The starting design is a 63-residue minibinder that lays its first helix against the target, the molecular chaperone Hsp90 from Bacillota (possibly just one domain), while its second helix touches the edge of the site.

Target: MNKEILNEVVEFTHELLKTPTCCQELKDVANEWLNAIGSENEKVMTEKYVAELKEDIMPIENLIAFADSKAGQDYFGEKTAKDIVVHSKEIQAQGAQYCDCPACAIVEKILKKCGEIK

Starting design: PSLEELRNMRFYIYYEIYILKRWIKTGSKEEAEYYRKKIKILKKILKIVEKMEREERERERQQ

In silico complex, binder last:
Amino acid sequence: MNKEILNEVVEFTHELLKTPTCCQELKDVANEWLNAIGSENEKVMTEKYVAELKEDIMPIENLIAFADSKAGQDYFGEKTAKDIVVHSKEIQAQGAQYCDCPACAIVEKILKKCGEIK
Amino acid sequence: PSLEELRNMRFYIYYEIYILKRWIKTGSKEEAEYYRKKIKILKKILKIVEKMEREERERERQQ
Repeated sequence: MNKEILNEVVEFTHELLKTPTCCQELKDVANEWLNAIGSENEKVMTEKYVAELKEDIMPIENLIAFADSKAGQDYFGEKTAKDIVVHSKEIQAQGAQYCDCPACAIVEKILKKCGEIK
Repeated sequence: PSLEELRNMRFYIYYEIYILKRWIKTGSKEEAEYYRKKIKILKKILKIVEKMEREERERERQQ
């Protein structure tokens, strides 16, 4: 990862750490990565960070499938689940590949900057 | 539950908190109060699910 890309990913990572929807496990891995920059562990921790980001980001079709399923209706309630499906299909039609929550939005930016997703 | 199932539960709890916060901004006073109460409950559930996820990850690591 070149220096300019690294600096941008660091900036996005600090934004991710401030995000209300970022889970603690991702925050822990992000902090480990930040602490590893410039050390012999940087490459290994970058691979770990990217893997965690890929596991945490929610493809928009998975959100739709869950909210449109019986399990999703039981979880959210029928009205909320239907509203989520409508909202998610609208942003999908506008080009969204992933969930629009703040954490996923930042994770998408990081993964694109790293060249891990298109 | 599996590690994958726990991660999905965590995601959907986070997502519901996010969407309810959006709806507070456009809801009636009564709807907003209902959403705030639900968010408080979801935050408690989230802590439980996150603990379960950590424990399940530890179990898989030890196997």

Binder R7, R10 and R57 pair with acidic target residues. Binder F11, Y12 and Y15 cover a largely nonpolar patch including target M58, L63 and C99, while binder Y18 and R22 reach target D100. Every structure and outcome here comes from computation, so effects on binding are plausible guesses rather than measurements. Each variant is built on the best design so far, called the parent sequence.

Problem: Is the F11->A, R22->N, R57->K variant a poorer predicted binder than the parent sequence?

Solution: Yes, a poorer one, with no reliable pose. Binder F11 rests on target M58, C99 and C104, a surface alanine is probably too small to cover. The mutations also replace arginines paired with target D100 and E25, so the blame cannot be divided.

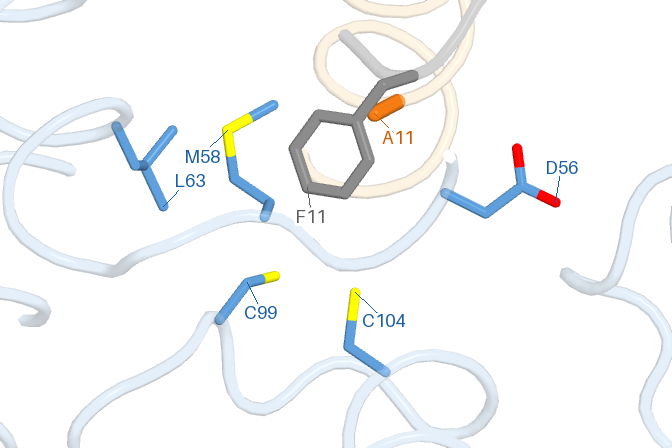
F11->A with target M58, C99 and C104; close-ups show old side chains gray, new ones orange and target residues blue. Only one of the repeated predictions is pictured each time, with dashes for its possible hydrogen bonds; the text goes by what most predictions agree on, which may be fewer bonds.

Problem: Do R10->K, K38->Y and L42->M improve predicted binding?

Solution: No, it gets worse, and the pose is uncertain. In the parent, binder R10 contacts target C23 and D56, while binder K38 and L42 only graze target F76 and Y75. Lysine keeps arginine's charge, and these contacts offer no clear explanation.

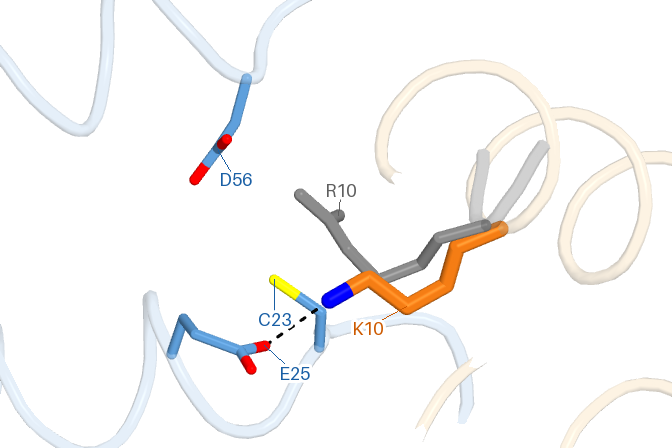
R10->K with target C23, E25 and D56.

Problem: True or false: F11->M with Y15->H strengthens predicted binding.

Solution: False; it weakens, and the binder cannot be placed confidently. Binder Y15 normally lies on target L63, I84 and C99, beside the surface F11 covers. A flexible methionine and a smaller, more polar histidine may cover this greasy region poorly.

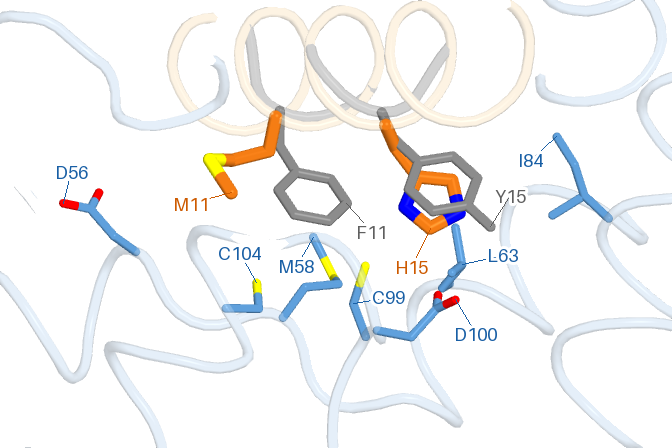
Y15->H and F11->M laid onto the earlier design's pose, with target M58, L63, I84 and C99.

Problem: Would the E16->Y, R57->K variant be expected to bind less well than the parent?

Solution: No, about as well. Binder E16 touches only target F76; tyrosine adds target Y75 and T80 and hydrogen bonds to the F76 backbone. Binder K57 keeps the salt bridge to target E25, but binder Y18 loses target D100, perhaps offsetting the gains. The starting design remains the parent.

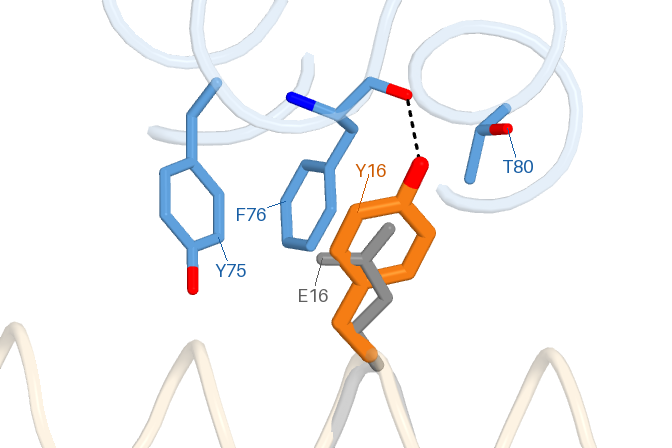
E16->Y with target Y75, F76 and T80.

Problem: How do Y12->N and E50->L change predicted binding?

Solution: They erode it, leaving no trustworthy pose. Binder Y12 spans target M58, L63, F66, Y75 and F76, whereas binder E50 has no steady partner. A small amide in that hydrophobic cluster is the likelier culprit.

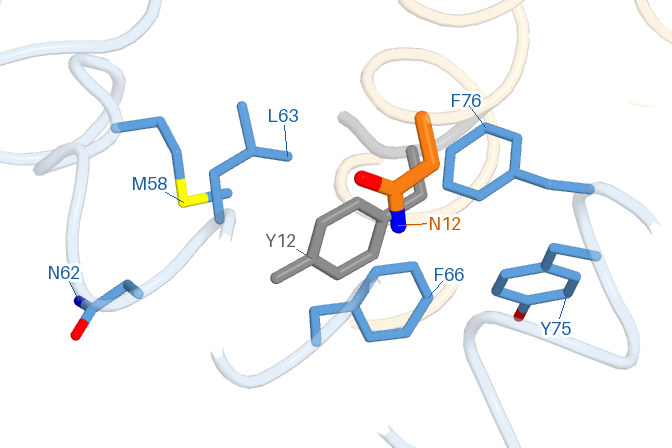
Y12->N with target M58, L63, F66, Y75 and F76.

Problem: Is the R10->L, E16->Y variant a poorer predicted binder than the parent?

Solution: No, a far better one, and it becomes the parent. Binder Y16 lies against target Y75 and F76, again bonding to the F76 backbone, and binder Y15 gains F76 too. Binder L10 gives up arginine's contacts with target C23 and D56. Aromatic packing plausibly helps, but Y16 brought no gain alongside K57, so neither mutation earns sole credit.

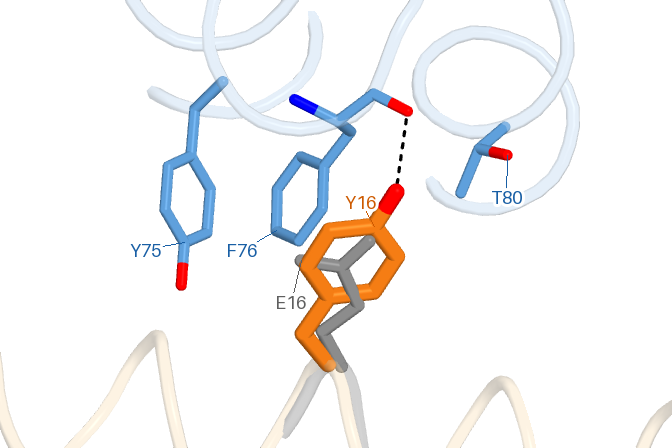
E16->Y with target Y75, F76 and T80.

Problem: Do Y15->Q and Y18->V improve predicted binding?

Solution: No, it falls sharply, with no dependable pose. Binder Y15 covers target L63, F76, I84 and C99; binder Y18 meets target C101 and P102 and hydrogen bonds to D100. Losing both rings probably removes too much packing.

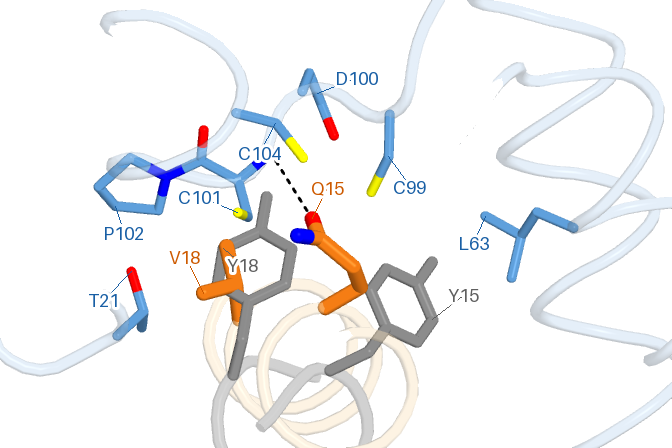
Y15->Q and Y18->V with target L63, C99, D100, C101 and P102.

Problem: True or false: R7->G with F11->H strengthens predicted binding.

Solution: False; it becomes much weaker, and the pose is unresolved. Glycine cannot replace binder R7's salt bridges to target E25, E52 and E55, and it tends to loosen helices. Histidine also brings polarity where binder F11 meets target M58 and C99.

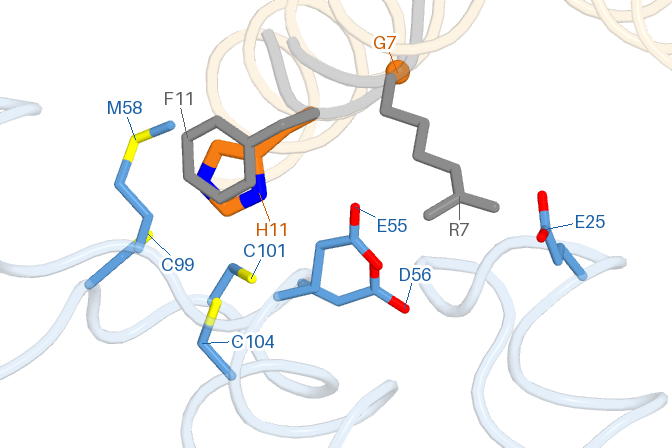
F11->H and R7->G with target E25, E55, M58 and C99.

Problem: Would the Y15->F, I19->F variant be expected to bind less well than the parent?

Solution: Yes, much less well, with no convincing placement. Binder position 15 loses only a hydroxyl, while binder I19, which just brushes target T80 and I84, becomes bulkier. Crowding is possible, but the contacts do not settle it.

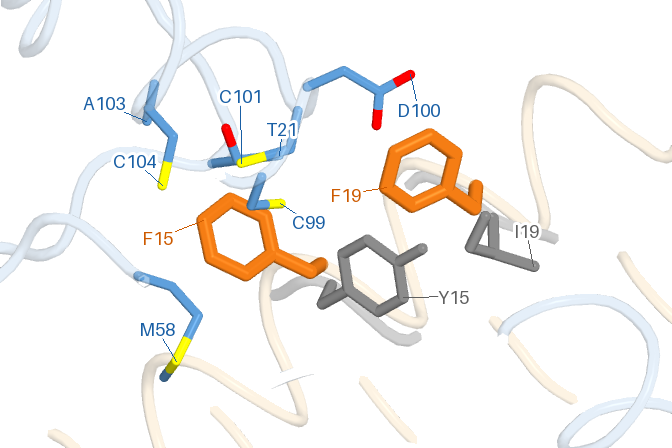
Y15->F and I19->F laid onto the earlier design's pose, with target M58, C99, D100 and C101.

Problem: How do R7->H and Y18->M change predicted binding?

Solution: They erode it severely, and no reliable pose emerges. Shorter and mostly neutral, histidine is unlikely to keep binder R7's three salt bridges. Methionine cannot reproduce binder Y18's hydroxyl bond to target D100. Either loss could matter.

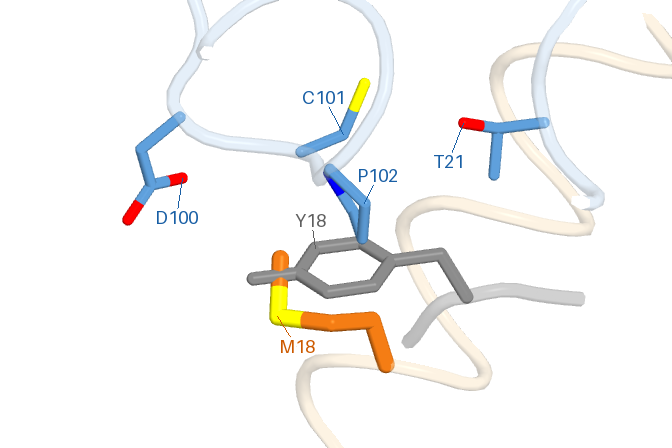
Y18->M with target T21, D100, C101 and P102.

Problem: Is the Y15->F, L42->D variant a poorer predicted binder than the parent?

Solution: Yes, far poorer, again without a settled pose. Binder L42 scarcely meets target Y75, though aspartate could destabilize the second helix. Both variants with binder F15 fare badly, hinting that tyrosine's hydroxyl matters, but neither isolates it.

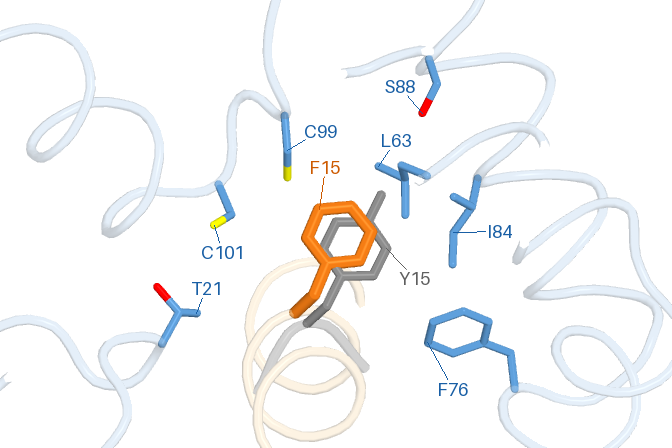
Y15->F with target L63, F76, I84 and C99.

Problem: Do W23->R and E53->V improve predicted binding?

Solution: Yes, binding goes up, and both are carried forward. Binder W23 simply rests on target T80 and D83; arginine hydrogen bonds to T80 and forms a salt bridge with D83. Binder V53 packs against target E25, where glutamate put like charges together. Better charge matching probably helps, even though binder R22 loses its salt bridge to target D100.

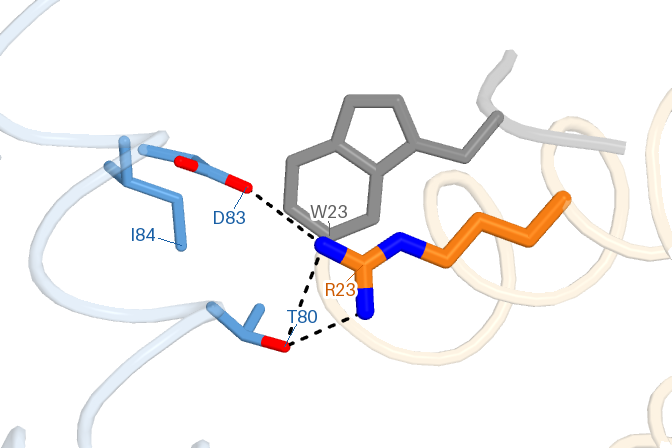
W23->R with target T80, D83 and I84.

Problem: True or false: Y12->K, Y18->W and R54->Y strengthen predicted binding.

Solution: False; it weakens. Binder K12 still reaches target F66 and Y75 but loses M58, and its charge likely suits this cluster poorly. Binder W18 keeps tyrosine's contacts with target T21, C101 and P102, while binder position 54 loses only a glancing touch on target E25.

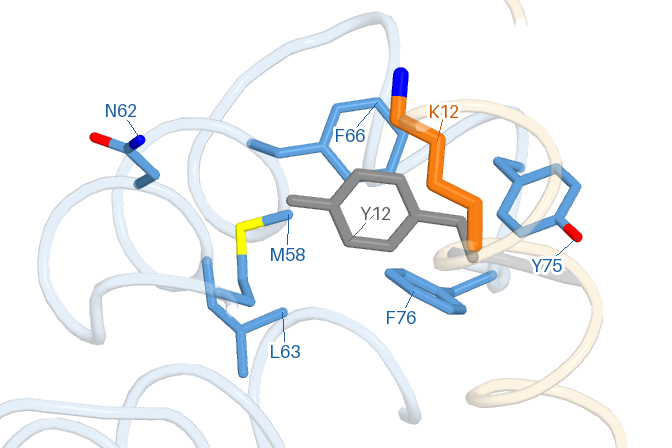
Y12->K with target M58, F66 and Y75.

Problem: Would the N8->K, Y14->D, L42->M variant be expected to bind less well than the parent?

Solution: Yes, far less well. Binder Y14 covers target T21 and C23, but aspartate keeps only T21 and brings negative charge near an acidic region, a plausible cause. Binder K8 loses a faint contact with target M58, and binder M42 settles onto target Y75.

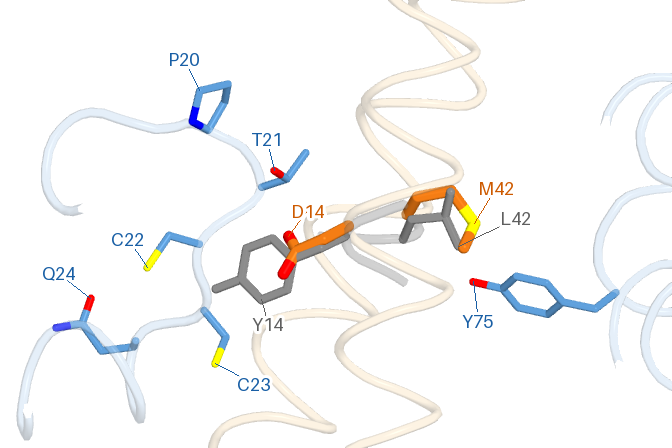
Y14->D and L42->M with target T21, C23 and Y75.

Problem: How do I13->T and E50->D change predicted binding?

Solution: They leave it about as is, so the parent stays. Binder position 13 hydrogen bonds to target Y75 before and after, and binder position 50 remains marginal near target Q24. Nearby gains and losses in packing seem to balance.

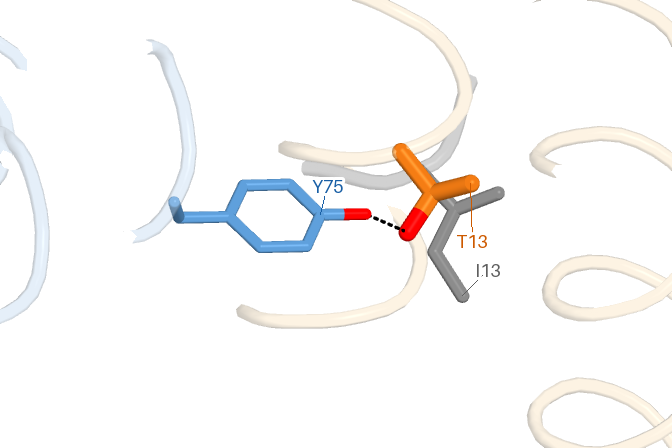
I13->T with target Y75.

Problem: Is the R23->S, R57->S variant a poorer predicted binder than the parent?

Solution: No, an equivalent one, and the parent is kept. The serines abandon binder R23's contacts with target T80 and D83 and binder R57's salt bridges to target E25 and E52. These outlying pairs appear dispensable, so the earlier gain may owe little to R23's salt bridge.

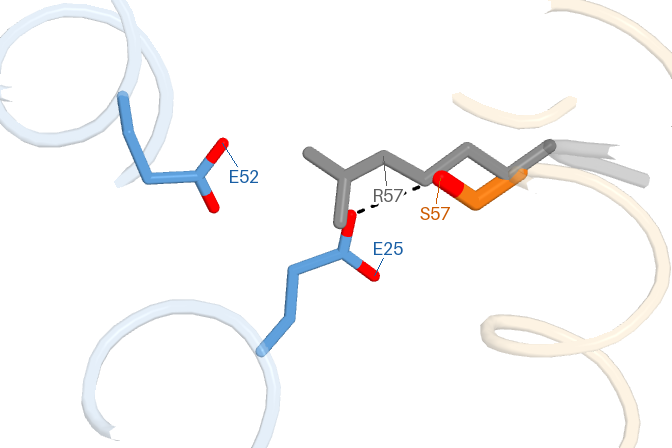
R57->S with target E25 and E52.

Problem: Do F11->L and R57->M improve predicted binding?

Solution: No, it is far worse. Binder L11 keeps target M58 and picks up D56, but loses C99 and C104. Binder M57 forfeits its salt bridges, yet so did serine without apparent cost, which points toward the missing ring at position 11.

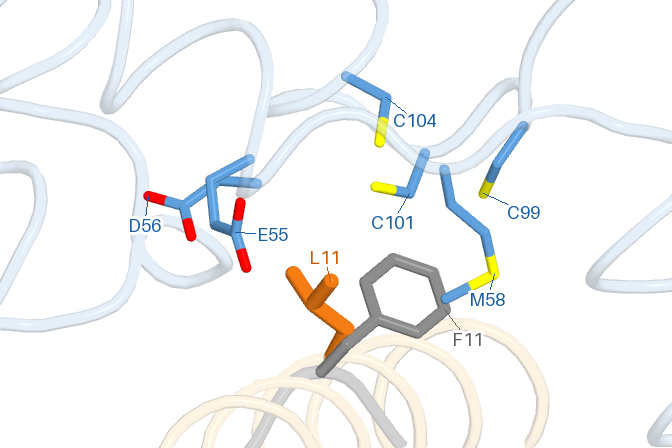
F11->L with target D56, M58, C99 and C104.

Problem: True or false: L10->R, L42->G and R57->K strengthen predicted binding.

Solution: True, it improves, and this variant becomes the parent. The restored binder R10 touches target C23 and pairs with E25 and D56, where leucine had no steady contact. Binder K57 keeps target E25 but loses E52, and binder G42 leaves target Y75. Binder Y12 trades Y75 for target L63 and F76. The added salt bridges may help, but position 10 has now changed in both directions in improved variants, so context seems important.

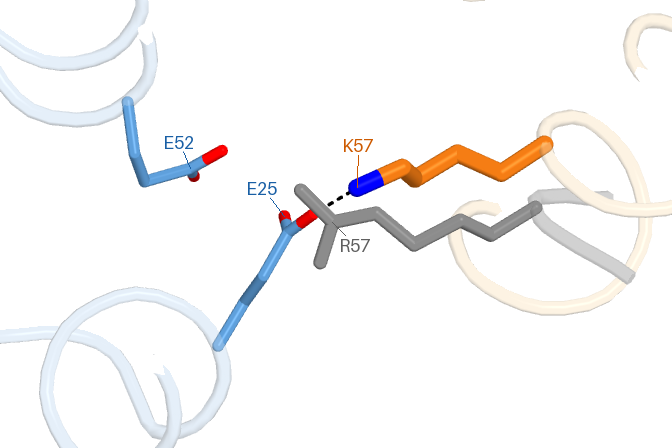
R57->K with target E25 and E52.

Problem: Would the Y14->I, Y18->V, R23->H variant be expected to bind less well than the parent?

Solution: Yes, less well. Binder I14 loses target C22, and binder V18 exchanges target P102 for P20. Binder H23 lets go of target T80 and D83, but serine did so harmlessly, making the two lost rings the likelier cause.

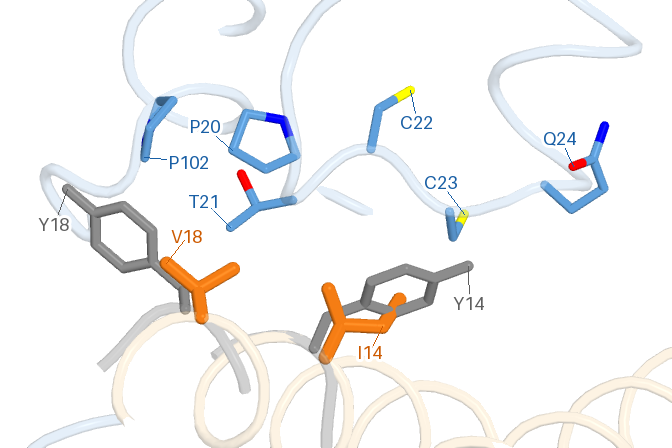
Y14->I and Y18->V with target P20, T21, C22, C23 and P102.

The best design overall carries E16->Y, W23->R, L42->G, E53->V and R57->K. It is predicted to bind far better than the start, with a confidently modelled interface.

Final design: PSLEELRNMRFYIYYYIYILKRRIKTGSKEEAEYYRKKIKIGKKILKIVEKMVREEKERERQQ

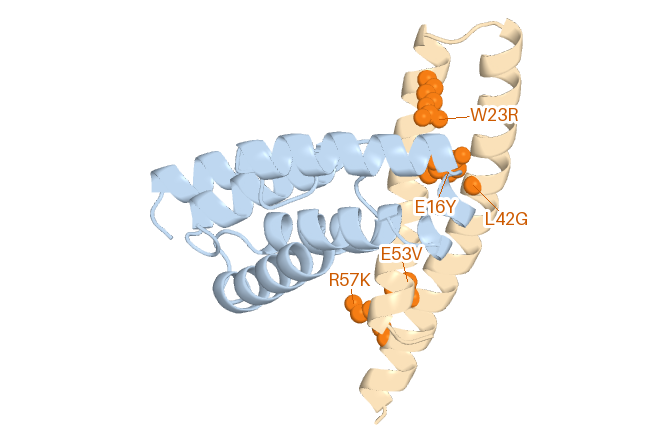
The final complex, with the target pale blue, the binder pale orange and side chains that differ from the start as orange spheres.

The predictions favor an aromatic face on the binder's first helix, although every variant changes several positions at once. Binder F11, Y12 and Y15 cover the target's nonpolar patch around M58, L63, F66, I84 and C99. Binder Y14 and Y18 cover the target loops at T21 to C23 and P102, and binder Y16 adds packing and a backbone hydrogen bond at target F76.

Beside this face, the predictions favor binder R7, and in the final setting R10, against the acidic target patch around E25 and D56, with a neutral residue at binder position 53. Binder positions 13, 23 and 57 look more forgiving. They disfavor shrinking the central rings or replacing them with polar or charged side chains, and even swapping binder Y15 for phenylalanine looks risky.